# Refining a minibinder against a TPR-like protein

The starting design is a three-helix minibinder of 66 residues, set against the helices of a TPR-like protein from Bacillariaceae. All complexes described here are computer models, so every binding outcome is a prediction, not a measurement.

Target sequence: MVATCYKENWSIVFDSSIQRIEEQFQPSQLDNIILLNQPLIQRDEEEEYNNSVLKKILNDVQDAQTRYGLGHEKVAVSYSALGLIRLHMQRDPEAARRCHEYALTIFREKRLAKQIATTLNDIAFCYERLNLPDVALQHYGHSLRIFESERISEDNPQLISTRRAILRMQRR

Starting binder sequence: MKELRELFEAYRKRPPKSDEEAFRFNEEIIKDLERLLKKPLSDEERENIEAVIRAYKKLAAQSDDD

Here is the predicted structure of the unmutated complex.
């Protein structure tokens, strides 16, 4: 039964989860949650396959919100994962940016420096895809300053990626 | 991205039956995507696959805390 519901009722589970969110949270929080959790409208058959991944990620986000509550760092992580999928599979940099900015708000409140820096990189990459390289460079620069203040090793892959992104933006 | 579409199509036909299978599903996706990274890929294809791996790794780490 659980596996059957999990398999056969994805849209029903999603709709039910939205209803429960609306009942549990403040109106301004509900507006943000609804916007961030909107399902994609199918465009064609190839998008249907990509949307099965998206539906799974959306269910994981809903589960995290139900378990831990809005504002928890595990919910922020789930939105960060959703943002990556929205950008790279859905090709929607504005929706991705909104997911990452929600996560950033939580990581800043929790003072999670490494998560702040990596989320700034993700936002910067969204601005690259929006063809706003000056804004992207600003966000990568902020991330670099955080890595440096945390004394992150120069061998760290995230730091290396940040430096490469800065150089890429400066040539544009 | 034919290889990525084929990978997720196969997983769509075999959805997880429990929460435990759903977590293993994430680990299997990561392994399969890492194997795809060993093939000749365009820069865009590699970037996309690496981003999806990061997404699933974030979710997998979340389930292990607590």

The binder's first helix lies against target Tyr49, Ser52 and Val53, and its second reaches target Lys56. The third runs across target Ala81, Leu84, Ile85, His88 and Met89, with salt bridges to target Arg91, Asp122 and Arg129. Each design below makes substitutions in the binder and is compared with the current lead, initially this starting design.

## Design 1: Val52 to Ala

Val52, in the third helix, rests against target Ile85 and Met89. Shortening it brings a large predicted gain, and this design becomes the current lead.

Ala52 only grazes target Val53 and Ile85, but the binder shifts: Leu4 now meets target Val53, and Phe8 gains target Ser52 and Lys56, while a few other contacts lapse. The smaller side chain probably lets the helices settle more favorably.

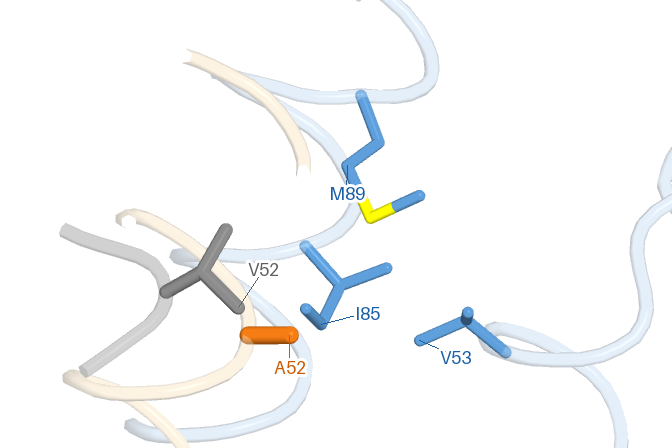
Val52 to Ala beside target Val53, Ile85 and Met89, with the old side chain gray, the new one orange and target residues blue. Throughout, dashed lines are the polar contacts of just the one model drawn; the description keeps to bonds found in a majority of the models.

## Design 2: Phe8 to Ile, Asn48 to Ile, Arg54 to His, Gln62 to Glu

Phe8 covers target Ser52, Val53 and Lys56. Asn48 touches target Met89 and hydrogen-bonds to Arg91, Arg54 hydrogen-bonds to target His88, and Gln62 meets target Lys74 and Val77. Predicted affinity falls sharply.

No reliable arrangement emerges for the complex, and the loss cannot be assigned to any one substitution.

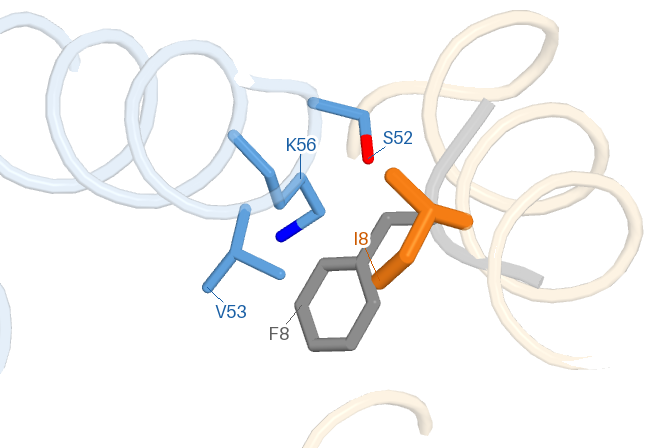
Phe8 to Ile, overlaid on the earlier pose near target Ser52, Val53 and Lys56.

## Design 3: Phe8 to Met

Here the first-helix ring lying on target Ser52, Val53 and Lys56 is replaced alone. The design is predicted to bind better and becomes the current lead.

Met8 keeps the same partners. Its flexible, nonpolar chain may fit this patch more closely than a rigid ring.

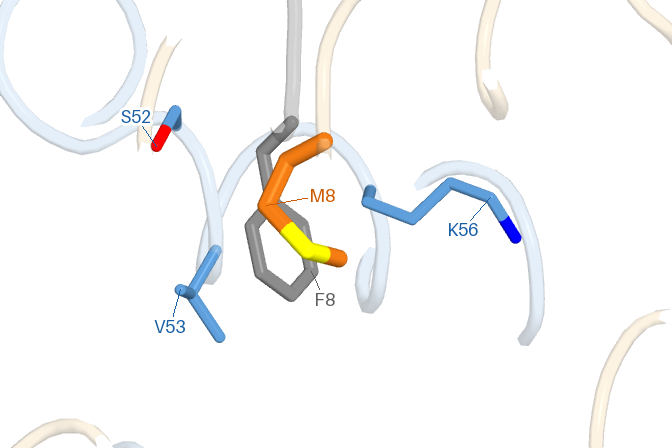
Phe8 to Met against target Ser52, Val53 and Lys56.

## Design 4: Ala55 to Leu, Leu59 to Ile, Ser63 to Asp, Asp64 to Ser

Along the third helix, Ala55 sits on target Ala81 and Ile85, and Leu59 on target Asp60, Ser78 and Ala81. Ser63 and Asp64 have no lasting partners. The result is a large predicted loss.

The binder cannot be placed with confidence. Crowding at position 55 is plausible, though not isolated here.

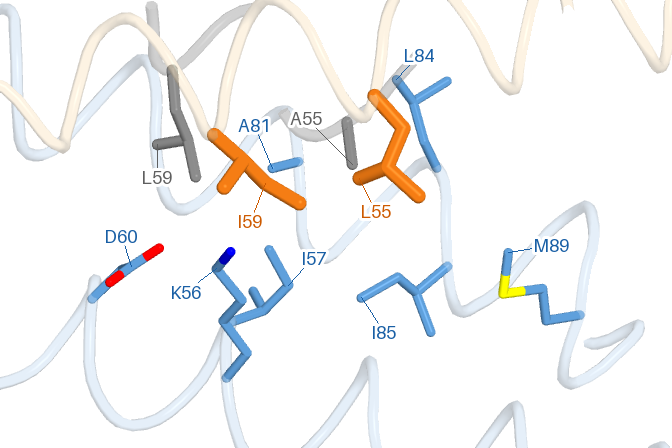
Ala55 to Leu and Leu59 to Ile near target Ile57, Asp60, Ala81 and Ile85.

## Design 5: Ser63 to Tyr

Ser63, near the end of the third helix, makes no consistent contact with the target. With tyrosine there, the design is predicted to bind much more weakly.

Tyr63 merely brushes target Lys74. Elsewhere, Leu4 leaves target Val53, Asp19 loses its packing on target Tyr68, and Glu44 approaches the like-charged target Glu46. The ring appears to disturb the interface while adding little.

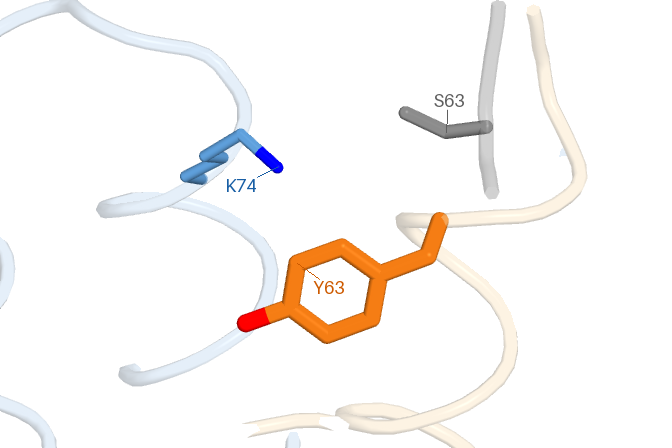
Ser63 to Tyr near target Lys74, with the old binder overlaid on the new pose.

## Design 6: Ser63 to Met

The same unengaged serine now becomes methionine. Predicted affinity is essentially unchanged, and the current lead stays.

Met63 reaches target Glu73, Val77, Phe107 and Gln115. A flexible chain seems to be accommodated, but extra contacts do not guarantee a predicted gain.

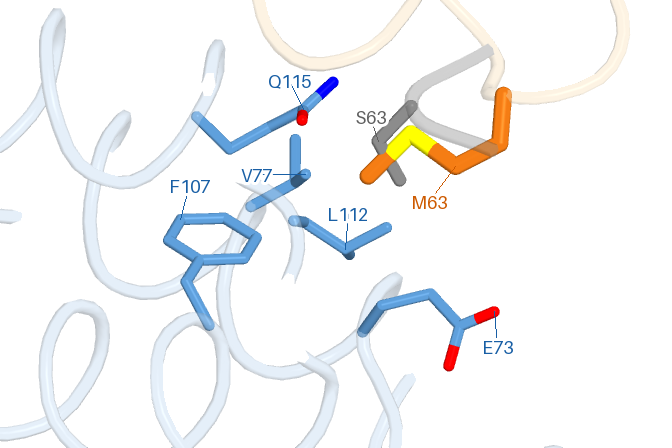
Ser63 to Met among target Glu73, Val77, Phe107 and Gln115.

## Design 7: Arg12 to Phe

Arg12, in the first helix, lies along target Lys55 and Lys56, its positive charge close to that of Lys55. The substitution is predicted to bind far worse.

Phe12 touches both lysines, and target Lys56 gains other partners, but Leu4 loses target Val53, Arg5 loses target Ser52, and Asp19 loses its hydrogen bond to target Tyr68. Any relief of charge repulsion is apparently outweighed by the cost of fitting the ring.

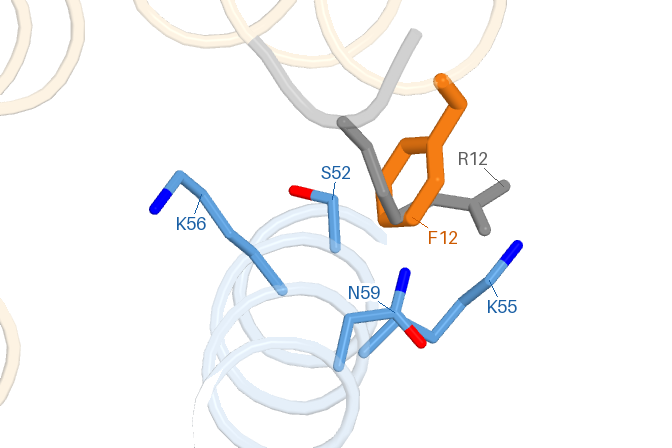
Arg12 to Phe beside target Lys55 and Lys56.

## Design 8: Arg12 to Lys, Asp19 to Gly, Leu59 to Ile, Ser63 to Lys

Asp19, in the second helix, forms a salt bridge with target Arg67 and a hydrogen bond with Tyr68. Arg12 borders target Lys55 and Lys56, Leu59 meets target Asp60, Ser78 and Ala81, and Ser63 is free. Predicted affinity drops steeply.

The model gives no dependable pose. Glycine cannot make the side-chain bonds of Asp19, although the other substitutions may also contribute.

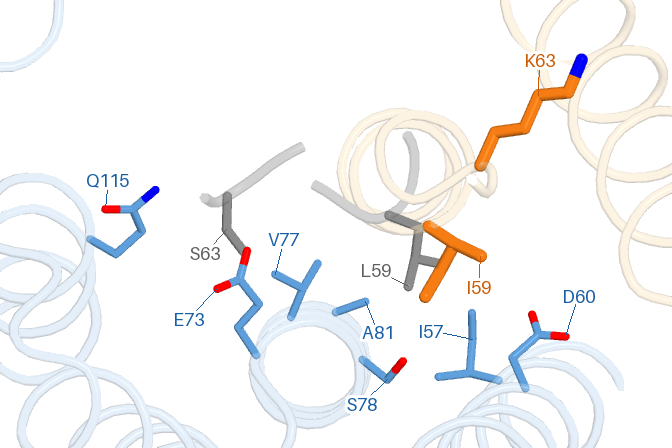
Leu59 to Ile and Ser63 to Lys near target Asp60, Val77, Ser78 and Ala81.

## Design 9: Met8 to Gln, Glu9 to Gln, Glu47 to Asp, Leu59 to Phe

Met8 lies on the patch around target Val53, and Leu59 on that around target Ala81. Glu9 and Glu47 form salt bridges with target Lys55 and Arg91, respectively. Together the substitutions produce a large predicted loss.

The binder's placement becomes uncertain. Packing and charge pairing are altered at once, so their effects cannot be separated.

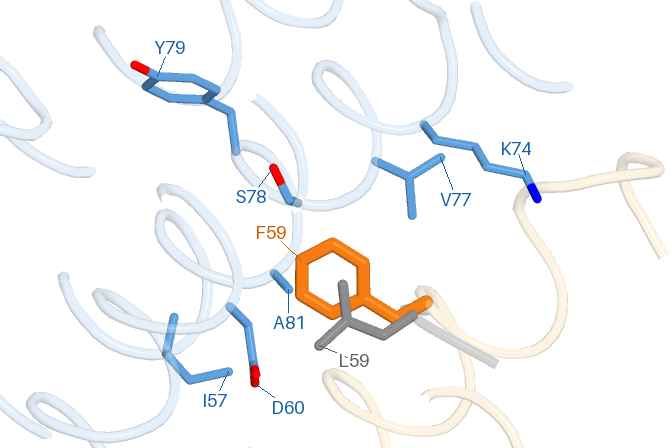
Leu59 to Phe, overlaid on the earlier pose near target Asp60, Ser78 and Ala81.

## Design 10: Leu59 to Phe

This time only Leu59, which contacts target Asp60, Ser78 and Ala81, is replaced. The design is predicted to bind much worse.

Phe59 retains target Ser78 and Ala81 but loses Asp60. The site probably suits leucine's shape better than a broad ring, and this substitution could account for much of the predicted loss in Design 9.

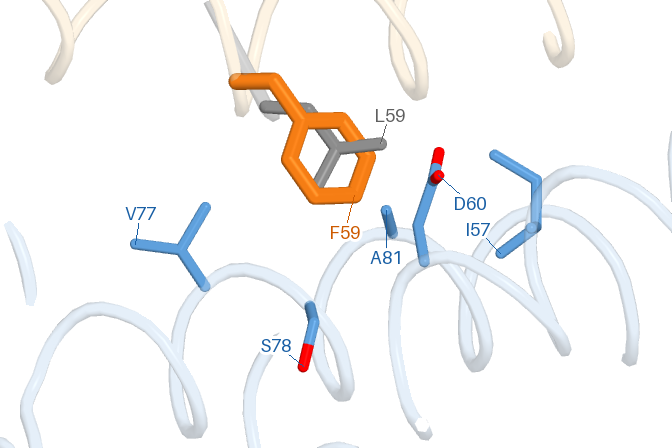
Leu59 to Phe among target Asp60, Ser78 and Ala81.

## Design 11: Tyr11 to Phe, Arg12 to Lys, Asp19 to Pro, Asn48 to Met

Tyr11 skims target Lys56, and Arg12 lies on target Lys55 and Lys56. Asp19 bonds to target Arg67 and Tyr68, while Asn48 touches target Met89. Predicted affinity falls a long way.

With no trustworthy model of the complex, the cause remains open.

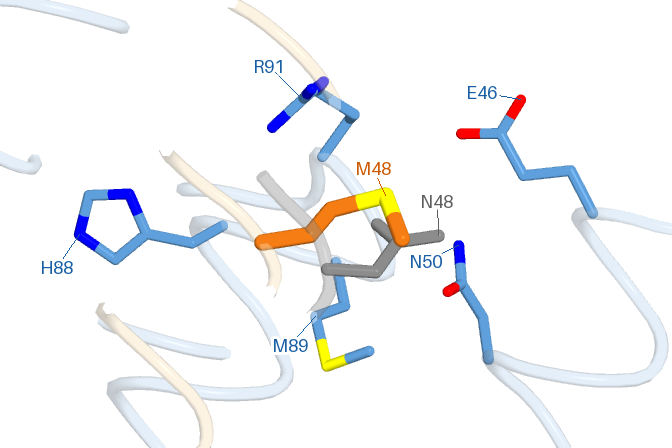
Asn48 to Met near target His88, Met89 and Arg91.

## Design 12: Ser63 to Leu

Leucine replaces the serine that has no regular partner on the target. A large predicted loss follows.

Like tyrosine, Leu63 hardly reaches target Lys74. Branched or ring-shaped side chains may be unable to follow methionine's path, but the contacts do not explain a loss this large.

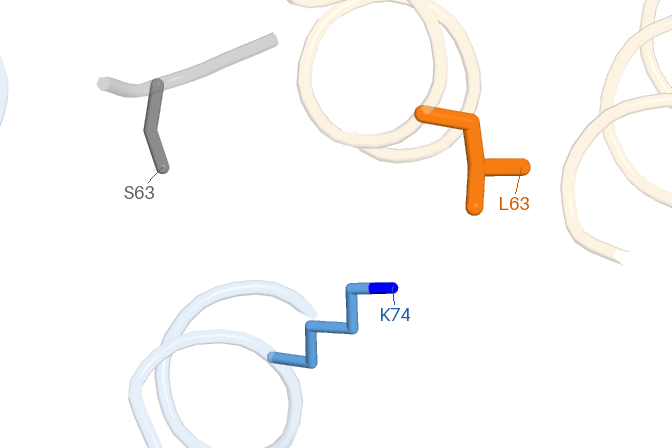
Ser63 to Leu near target Lys74, with the old binder overlaid on the new pose.

## Design 13: Asp19 to Pro

Asp19, the partner of target Arg67 and Tyr68, is now changed by itself. The design is predicted to bind far more weakly.

No convincing pose is found. Proline lacks aspartate's charge and hydrogen-bonding side chain and also constrains the backbone, any of which could matter. This substitution alone might have been enough to undo Design 11.

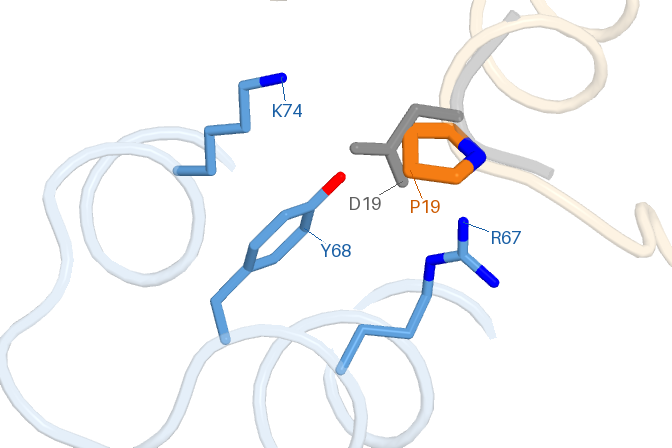
Asp19 to Pro, overlaid on the earlier pose near target Arg67, Tyr68 and Lys74.

## Design 14: Arg12 to Met, Phe25 to Tyr, Asn26 to Tyr, Arg54 to Trp

Arg12 sits by target Lys55 and Lys56, and Arg54 touches target Leu84 and hydrogen-bonds to His88. Phe25 and Asn26, in the second helix, have no persistent partners. Predicted affinity rises, and all four substitutions enter the current lead.

Met12 keeps both lysine contacts without the repelling charge. Tyr25 lies against target Lys56 and hydrogen-bonds to it, Tyr26 grazes target Asp60, and Trp54 rests on target His88. Leu59 loses target Asp60. The charge relief, hydrogen bond and ring contact could each help, but the gain belongs to the group.

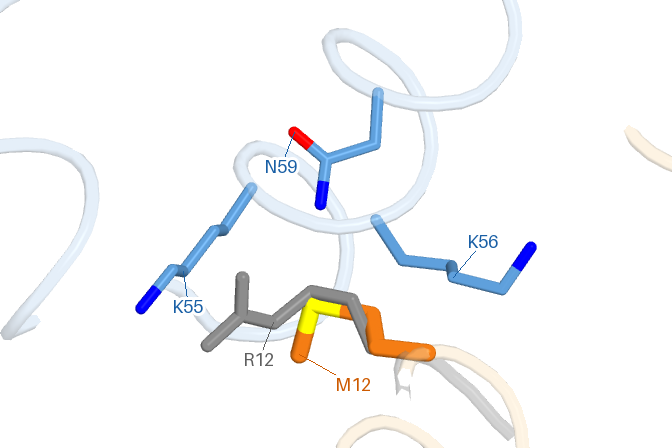
Arg12 to Met beside target Lys55, Lys56 and Asn59.

## Design 15: Ala55 to Tyr

Ala55 faces target Ala81 and Ile85 from the third helix. With the larger residue, predicted affinity falls sharply.

Tyr55 adds target Ile57, but Tyr56 loses that same partner, Leu59 leaves target Ser78, and Tyr25 loses its packing on target Lys56. The ring seems to displace its neighbors from a closely fitted site.

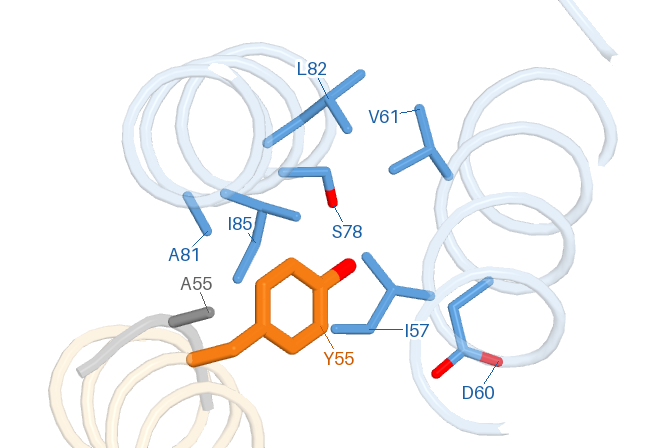
Ala55 to Tyr among target Ile57, Ala81 and Ile85.

## Design 16: Asn48 to Ile

Asn48, in the third helix, touches target Met89. The isoleucine design is predicted to bind worse.

Ile48 keeps target Met89 and adds Tyr49, while Arg5 gains a salt bridge to target Glu48 and Met12 reaches target Asn59. These added contacts leave the loss unexplained.

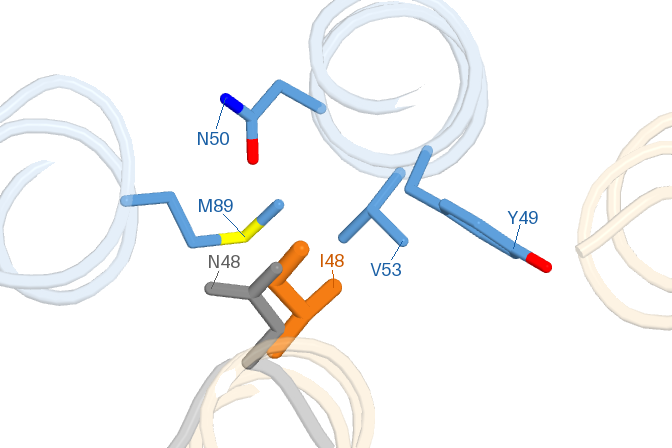
Asn48 to Ile near target Tyr49 and Met89.

## Design 17: Ala52 to Ser

Ala52 now lies against target Val53. Serine makes no appreciable difference to predicted binding and is not carried forward.

Ser52 keeps that contact, and Leu59 regains target Asp60. Small size probably matters more than polarity here.

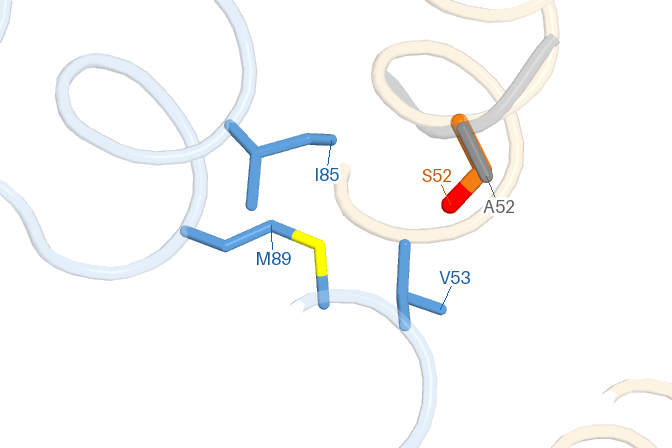
Ala52 to Ser near target Val53, Ile85 and Met89.

## Design 18: Ser18 to Gly

Ser18, in the loop before the second helix, makes only glancing contact with target Arg67. Predicted affinity holds about level, and the current lead stays.

Gly18 is equally peripheral. Asp19 loses a salt bridge to target Lys74 and Lys58 loses its packing on target Ser80, with little apparent cost.

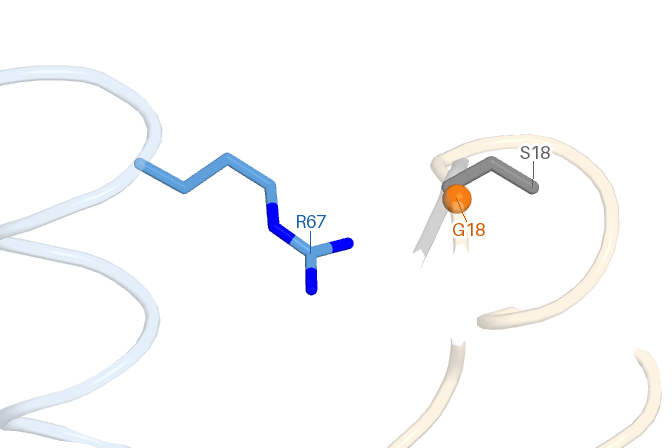
Ser18 to Gly near target Arg67.

## What the predictions favor

Design 14 is the best overall, with a confidently modeled interface and much tighter predicted binding than the start. It carries Phe8 to Met, Arg12 to Met, Phe25 to Tyr, Asn26 to Tyr, Val52 to Ala and Arg54 to Trp.

Final binder sequence: MKELRELMEAYMKRPPKSDEEAFRYYEEIIKDLERLLKKPLSDEERENIEAAIWAYKKLAAQSDDD

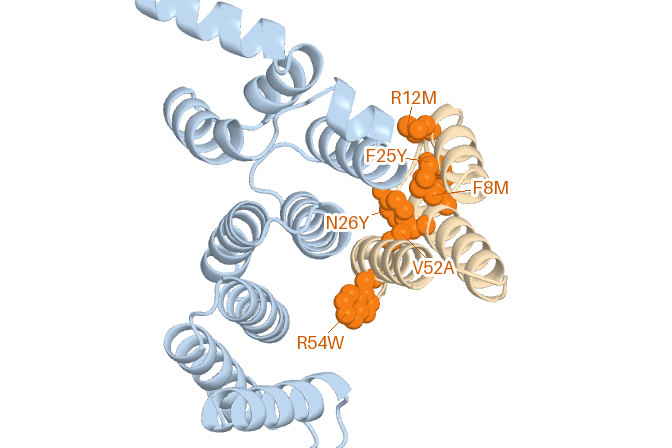
The final complex, with the target pale blue, the binder pale orange and side chains that differ from the start as orange spheres.

In the third helix, the predictions favor small side chains facing target Val53, Ala81 and Ile85: alanine or serine at binder position 52 and alanine at 55. They favor keeping Leu59 against target Ser78 and Ala81, and Asn48 beside target Met89. Binder Glu47 and Lys58 supply complementary charges to target Arg91 and Asp122.

Along target Ser52, Val53, Lys55 and Lys56, flexible methionines at binder positions 8 and 12 are favored. Met12, however, is supported only as part of a group with Tyr25, Tyr26 and Trp54. Binder Asp19, which in the final model bonds to target Tyr68 and Lys74, is worth preserving.

The predictions disfavor the aromatic rings tried at binder positions 12, 55, 59 and 63, as well as leucine at 63, isoleucine at 48 and proline at 19. In these models, the target rewards side chains that fit without displacing their neighbors more than it rewards added bulk.